The target is the DUF7668 domain-containing protein from Pseudomonas xanthosomatis.

Target sequence: MTIPNKTIDEIRELIAALSTWDFSTIAQKNWQGRTVTADLERVMLEYGGTFTPPPNNFFDYAECYDLEGGAGCLIEVPLWTIEAGKSDLVITIDFDNTSKSVCINDLRVP

Starting nanobody, numbered sequentially along the chain: EVQLVESGGGVVQPGGSLRLSCVASRIPIEDMVIAWYRQTPGNQRDWLATISPSGRKAYADSVKGRFTVSRDNAKNTVYLQMNSLRPEDTALYYCRDQKRGYWGQGTLVTVSS

The two are predicted to dock like this:
């Protein structure tokens, strides 16, 4: 499915908040989904390095996996670090096509 | 604005130890994600270690087992304990507030006979 530009902008803000360790904004915006802040922190710490906000063209690297009946999609987006540029640490985002909302599904190295 | 001040650098012989300090102002250190870096002339700053508000720690492979990061909340300070120092550890050492992107001014470590 085509992801609305407004949603892409929201995903950019979500990844920027995560990459700057801004878990209060993630909670305020209801972006946490099924994830727990302590687990997200642990994954980023164990990955190491220096996370940065995503570049303007970050969504060119996204992989979208449509859900049945046009309900939404899973969107896989890499995080960025100073050391690697585009990293192999991937955030998975749930997009709900009914509400147009996003939240974090998972954060891992595939 | 947070200010970070590093100290504790100096000259030490190979195999020696030093403890660096990163003192924060205006924000309690227990609310910060603090990382240590080092830089040699002409190179990028290398990430070394990070300590989170919960006290969880992570290390670059190059320093695991030799360097330890710790925190003293009463002194608003994060420490980097450096053991078994080698000439290649000679660098300018910085701490960074990972949430806000602010750097300290750096403290010089020289490992030399």
């Amino acid at each position: 499915m085509t992801i609305p530009n407004k949603t892409i902008d929201e995903i950019r803000e979500l990844i920027a908040a995560l990459s700057t360790w801004d878990f209060s904004t993630i909670a305020q915006k209801n972006w946490q989904g099924r994830t727990v802040t302590a687990d997200l922190e642990r994954v980023m710490l164990e990955y190491g390095g220096t996370f940065t906000p995503p570049p303007n063209n970050f969504f060119d690297y996204a992989e979208c996996y449509d859900l049945e009946g046009g309900a939404g999609c899973l969107i896989e987006v890499p995080l960025w670090t100073i050391e690697a540029g585009k990293s192999d640490l991937v955030i998975t985002i749930d997009f709900d096509n009914t509400s147009k909302s996003v939240c974090i599904n998972d954060l891992r190295v595939p | 604005e947070v200010q970070l001040v590093e100290s504790g650098g100096g000259v030490v012989q190979p195999g020696g130890s030093l403890r660096l300090s990163c003192v924060a102002s205006r924000i309690p250190i227990e609310d910060m994600v603090i990382a240590w870096y080092r830089q040699t002339p002409g190179n990028q700053r290398d990430w070394l270690a990070t300590i989170s508000p919960s006290g969880r720690k992570a290390y670059a492979d190059s320093v695991k087992g030799r360097f330890t990061v710790s925190r003293d909340n009463a002194k608003n300070t994060v420490y980097l304990q450096m053991n078994s120092l080698r000439p290649e550890d000679t660098a300018l050492y910085y701490c960074r507030d990972q949430k806000r992107g602010y750097w300290g001014q750096g403290t010089l470590v020289t490992v030399s006979s």

All structures and binding effects described here are computed predictions, and none has been measured.

The first candidate carries p.Ala58Gly, and its predicted effect on binding is strongly favorable. In the binder's CDR2, Ala58 rests against Leu45 on a target helix, whereas Gly58 only grazes it. A gain from removing a methyl group suggests that space is tight here, or that the backbone benefits from glycine's flexibility. This candidate becomes the parent sequence.

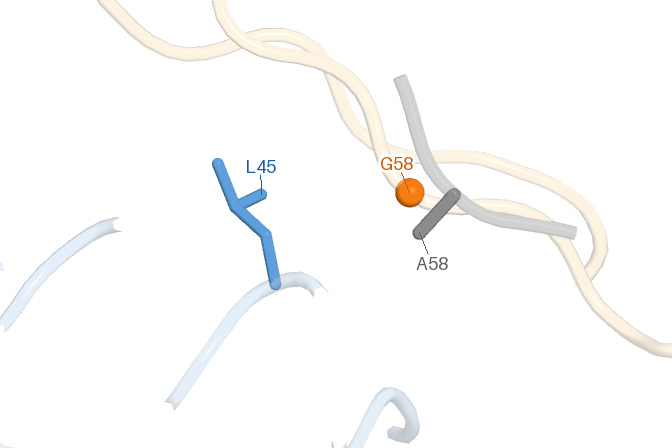
Position 58 in p.Ala58Gly beside target Leu45, with the old side chain in gray, the new in orange and the target's residues in blue. These views use one predicted model apiece and draw its polar contacts as dashes; only those that persist from model to model count as bonds in the text.

When p.Thr50Val is modeled, the complex is greatly destabilized. The binder's Thr50, in CDR2, lies against target Leu45, but with valine no reliable binding pose emerges. The two side chains are nearly the same size, so the threonine hydroxyl may matter, although its contacts do not show how. The parent sequence stands.

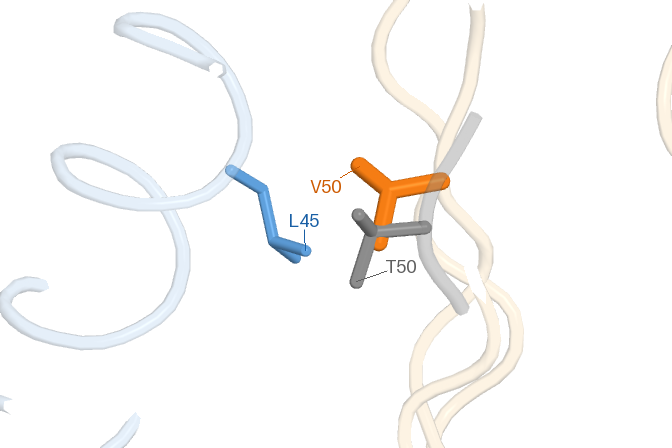
The change p.Thr50Val near target Leu45.

Per the model, binding after p.Ser52Thr and p.Arg56Met together moves upward relative to the parent sequence. In CDR2, Ser52 donates a hydrogen bond to target Glu41, while Thr52 instead nestles against Trp21, Glu41 and Leu45. Met56 keeps the arginine's contacts with target Arg42 and Leu45 and extends them to Ala38 and Glu41. An uncharged, flexible side chain plausibly suits this helix face better than a positive one next to Arg42, but the two contributions cannot be separated. Both changes are carried forward.

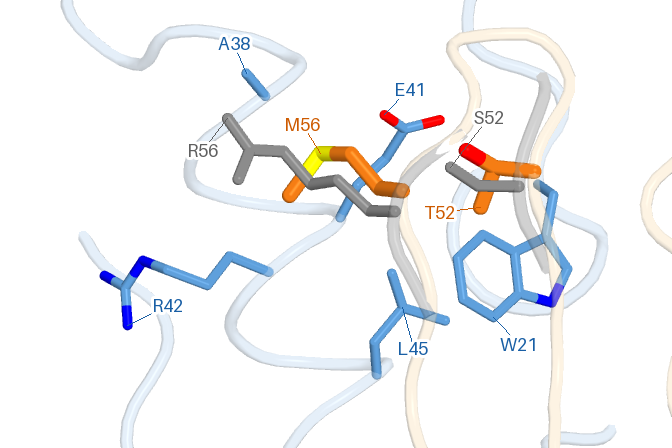
The changes p.Ser52Thr and p.Arg56Met with target Trp21, Ala38, Glu41, Arg42 and Leu45.

For p.Tyr59Val, essentially no effect on affinity is expected. Neither tyrosine nor valine at this CDR2 position makes lasting contact with the target, which probably explains why the ring is dispensable. The parent sequence keeps Tyr59.

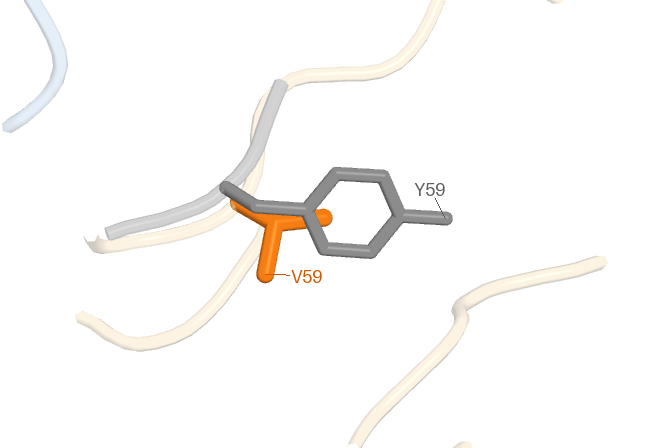
The change p.Tyr59Val, with no target residue close enough to be drawn.

The candidate with p.Val33Asn and p.Gln98Asn is predicted to be a much worse binder than the parent sequence. In CDR1, Asn33 still meets target Trp21, but offers a polar amide to a ring that valine covers with hydrocarbon. In CDR3, Gln98 brushes target Thr20, Trp21, Gly49 and Thr50, and the shorter Asn98 reaches only Thr20 and Trp21. The binder's Met56 also loses touch with Glu41. Either change could be responsible, and neither is kept.

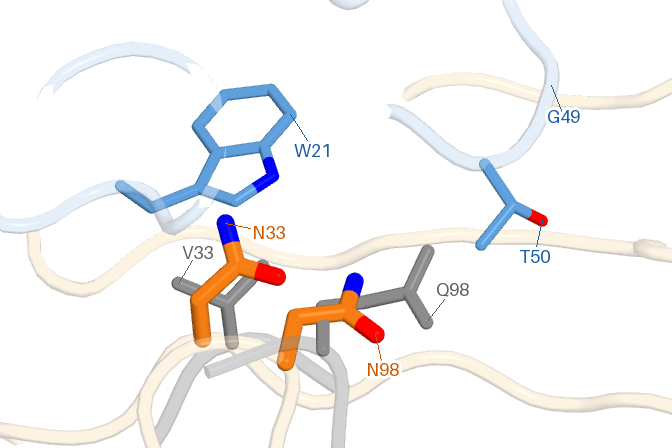
The changes p.Val33Asn and p.Gln98Asn with target Trp21, Gly49 and Thr50.

Given p.Gly58Asp, predicted binding drops sharply. Aspartate presses on target Leu45, which glycine scarcely reaches, and so sets a charge against a hydrophobic side chain. Meanwhile the binder's Thr52 loses contact with Glu41, and Met56 with Leu45, as though the added bulk pushes CDR2 out of place. Gly58 stays.

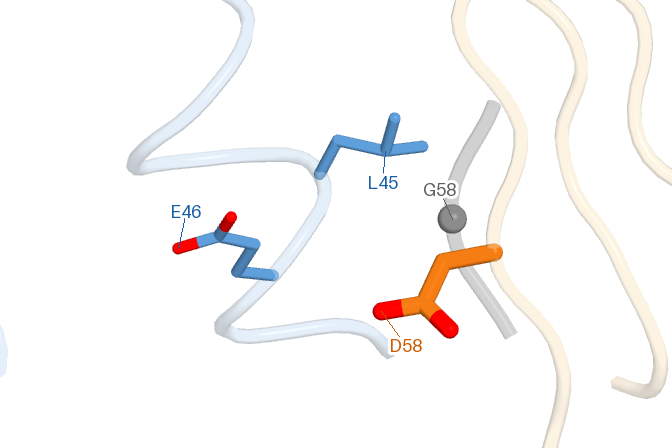
The change p.Gly58Asp with target Leu45 and Glu46.

The computed effect of p.Gly58Lys on binding is strongly unfavorable. Lysine lies along target Leu45 and reaches Glu46, an apparently good charge match. However, the binder gives up the Thr52 contact with Trp21, the Ser54 hydrogen bond to Glu41 and the Met56 contact with Ala38. Since both charges fare badly at position 58, size is the likelier problem, and the change is dropped.

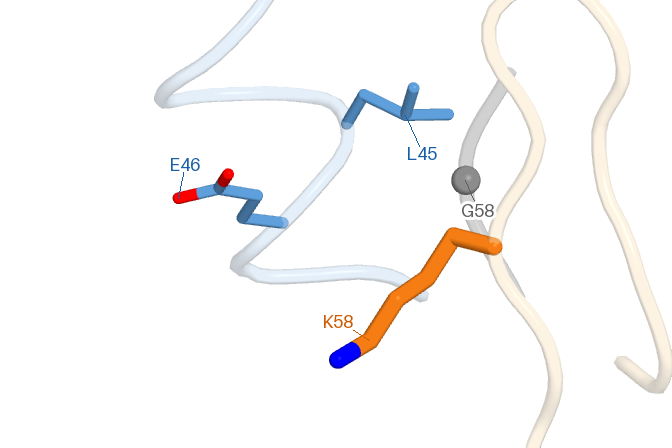
The change p.Gly58Lys with target Leu45 and Glu46.

When p.Thr52Tyr and p.Lys99Ser are modeled together, the complex is severely destabilized. In the parent sequence, Thr52 fits among target Trp21, Glu41 and Leu45, and Lys99 in CDR3 leans on Trp21. The candidate has no trustworthy pose from which to read new contacts. Tyrosine may be too large and serine too short, but the pair does not reveal which matters. Both are set aside.

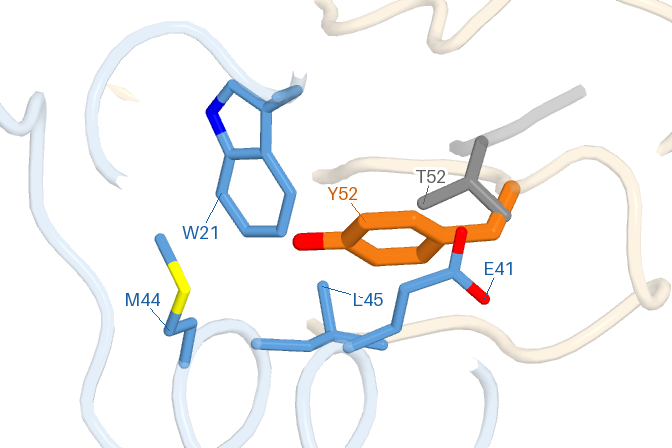
The change p.Thr52Tyr with target Trp21, Glu41, Met44 and Leu45.

Per the model, binding after p.Lys99Trp moves steeply downward. The binder's new tryptophan settles against target Asp22, and the contact with Trp21 is lost. Lysine can lay its long chain and positive tip against an aromatic ring, an arrangement that the rigid indole apparently cannot replace. Lys99 remains.

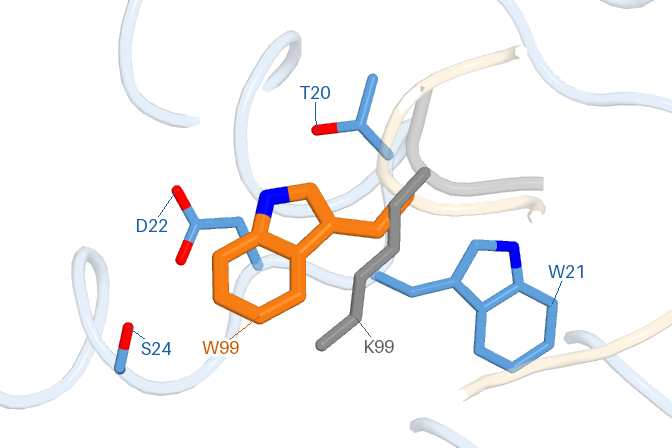
The change p.Lys99Trp with target Thr20, Trp21, Asp22 and Ser24.

The expected effect of p.Gly58Arg on affinity is highly detrimental. Arginine contacts target Leu45 and Glu46 and forms a hydrogen bond to the Glu46 backbone, while the binder's Lys99 picks up Thr20. Yet Thr52 parts from target Trp21 and Met56 from Ala38, just as with lysine at position 58. The new contacts seem not to repay the disturbance to the rest of CDR2, and the parent sequence is retained.

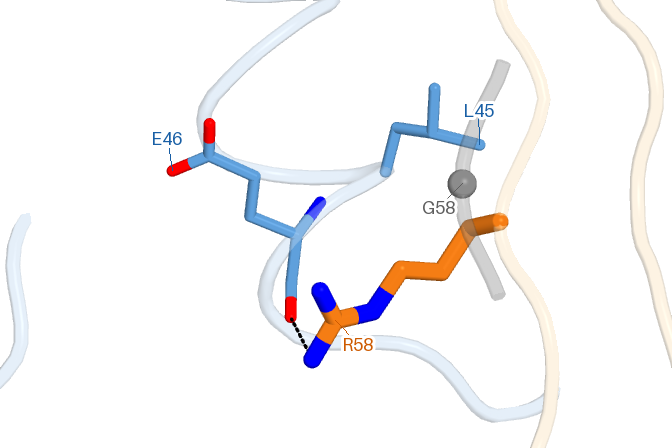
The change p.Gly58Arg with target Leu45 and Glu46.

The p.Gln98Phe candidate is modeled as a far weaker binder than the parent sequence. Phenylalanine makes firmer contact with target Trp21 but gives up glutamine's light touches on Thr20, Gly49 and Thr50. The spot may suit a flexible polar side chain better than a ring, though the contacts alone do not explain so large a loss. Gln98 is kept.

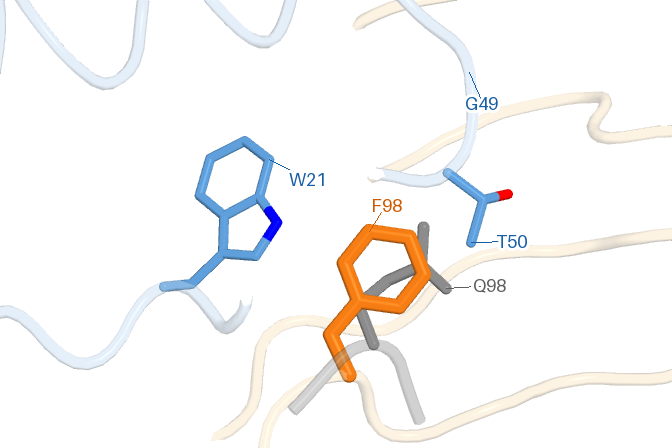
The change p.Gln98Phe with target Trp21, Gly49 and Thr50.

Given p.Thr52Asp, computed binding drops. Aspartate keeps threonine's contact with target Leu45 but no longer fits against Trp21 or Glu41, and it brings a negative charge close to that glutamate. The binder's Ser54 also loses its hydrogen bond to Glu41. Repulsion and poorer packing are both plausible causes, and Thr52 stays.

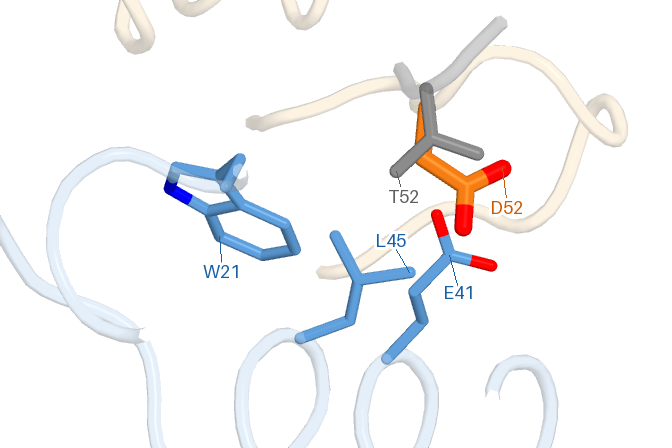
The change p.Thr52Asp with target Trp21, Glu41 and Leu45.

The predicted effect of p.Tyr59Leu on binding is essentially null. Like tyrosine and valine, leucine here forms no persistent contact with the target. The hydrogen bond from the binder's Ser54 to Glu41 disappears without evident cost, so that bond alone may not be decisive. The parent sequence is unchanged.

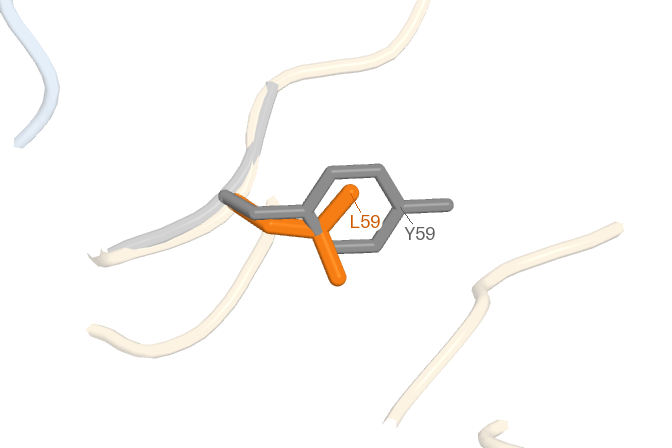
The change p.Tyr59Leu, with no target residue near enough to be shown.

When p.Pro53Asp is modeled, the complex is stabilized. Pro53 in CDR2 has no regular contact with the target, and Asp53 sits near target Glu41, a pairing of like charges that would ordinarily be a liability. However, the binder's Thr52 gains a hydrogen bond to Glu41. Replacing the rigid proline may let the loop settle into a better position, outweighing the repulsion. This candidate becomes the parent sequence.

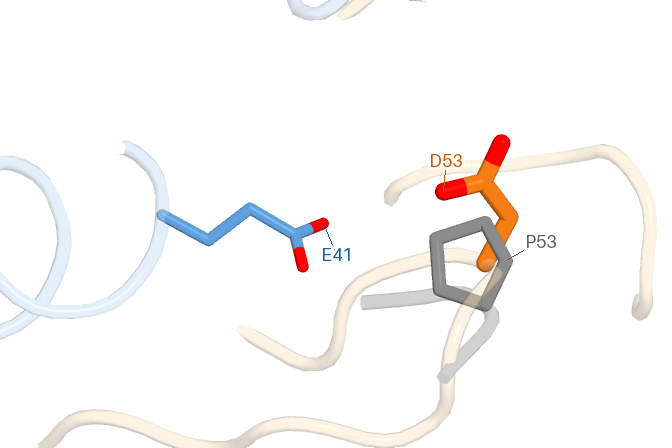
The change p.Pro53Asp near target Glu41.

Per the model, binding after p.Thr50Leu and p.Lys99Phe together moves far downward. The changes replace the binder's Thr50, which rests on target Leu45, and Lys99, which rests on Trp21, and no dependable pose results. Each position has already fared badly with another hydrophobic replacement, so either or both could be at fault. Neither change is adopted.

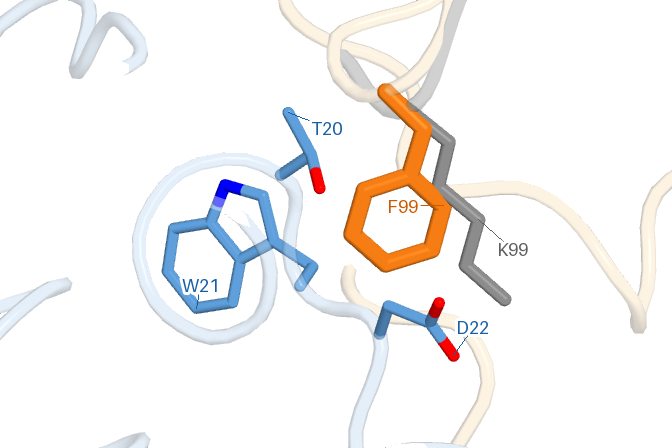
The change p.Lys99Phe, laid onto the earlier design's pose, with target Thr20, Trp21 and Asp22.

The expected effect of p.Lys99Ile on affinity is detrimental. Isoleucine loses lysine's contact with target Trp21 and only skims Thr20. As with tryptophan, hydrophobicity does not seem to substitute for lysine's reach, flexibility or charge. The parent sequence keeps Lys99.

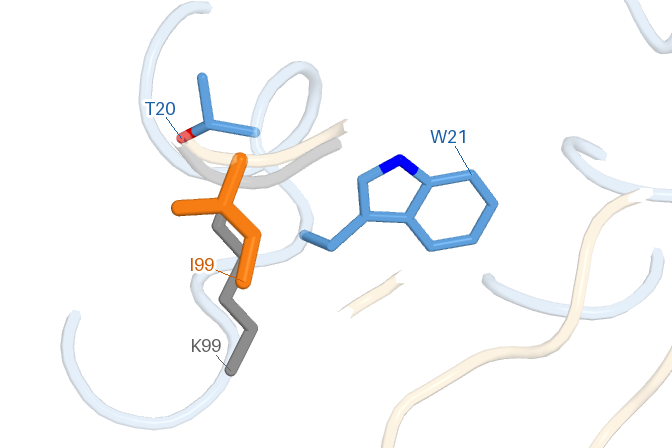
The change p.Lys99Ile with target Thr20 and Trp21.

The p.Lys57Thr candidate is predicted to bind about as well as the parent sequence. Lys57 in CDR2 makes only glancing contact with target Leu45, while Thr57 forms a hydrogen bond to Arg42 through its backbone. The side chain itself appears to contribute little, and the new bond brings no clear gain. The change is not carried forward.

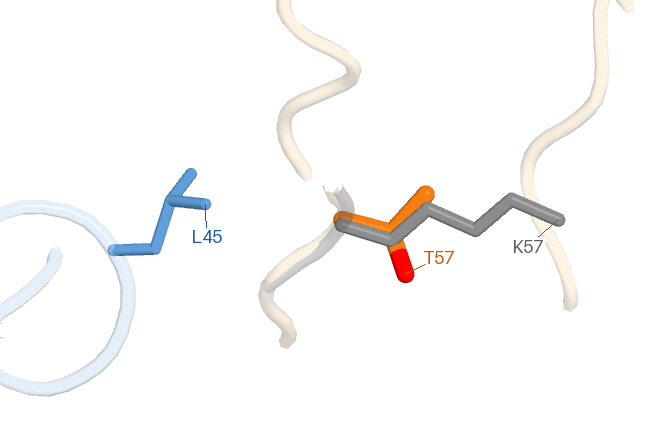
The change p.Lys57Thr near target Leu45.

Given p.Gly58His, modeled binding falls sharply. Where glycine just clears target Leu45, histidine leaves the binder without a credible pose. Crowding is the likely reason, consistent with every other side chain tried at this position. Gly58 is retained.

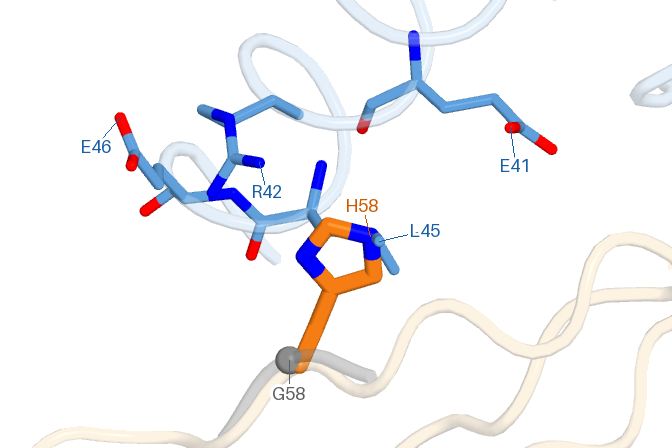
The change p.Gly58His, laid onto the earlier design's pose, with target Glu41, Arg42, Leu45 and Glu46.

The best design overall combines p.Ser52Thr, p.Pro53Asp, p.Arg56Met and p.Ala58Gly, all in CDR2. It is predicted to bind far better than the starting nanobody, and its interface is modeled with confidence.

Final sequence: EVQLVESGGGVVQPGGSLRLSCVASRIPIEDMVIAWYRQTPGNQRDWLATITDSGMKGYADSVKGRFTVSRDNAKNTVYLQMNSLRPEDTALYYCRDQKRGYWGQGTLVTVSS

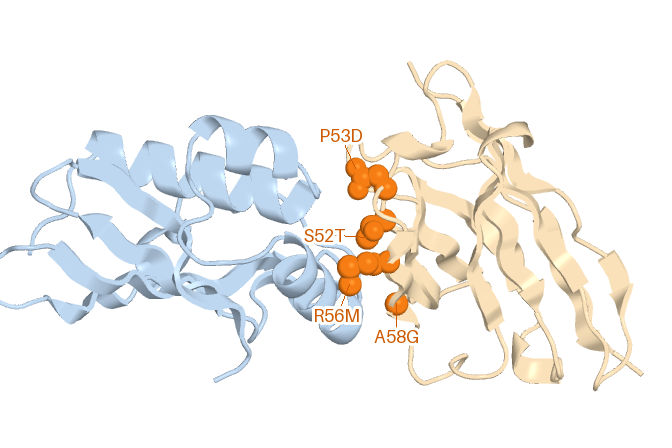
The whole final complex, with the target in pale blue, the binder in pale orange and the side chains that differ from the start as orange spheres.

The predictions favor a binder whose CDR2 lies close along the target helix bearing Ala38, Glu41, Arg42 and Leu45. The clearest preference is for glycine at binder position 58, since alanine, aspartate, lysine, arginine and histidine all do much worse there. Threonine is preferred over the similarly sized valine at binder position 50. A small hydroxyl-bearing residue at 52 and an uncharged, flexible one at 56 suit the helix, with Thr52 and Met56 supported as a pair. Thr52 and Ser54 supply hydrogen bonds to target Glu41. Aspartate is favored over proline at 53, probably through loop shape, but is disfavored at 52.

Target Trp21 is the other focus, met by the binder's Val33, Thr52 and Lys99. The predictions favor keeping the long, positive lysine at 99 and glutamine at 98, while the case for Val33 rests on a paired change. The binder's Trp47 covers target Gly48 and Gly49, and its Tyr37 and Arg96 meet target Thr50, though none of these binder positions is varied here. Positions 57 and 59 tolerate the replacements tried. The changes to avoid, by these predictions, are any added bulk at 58, hydrophobic replacements at 50, 98 or 99, and new contacts that come at the expense of the close fit of CDR2.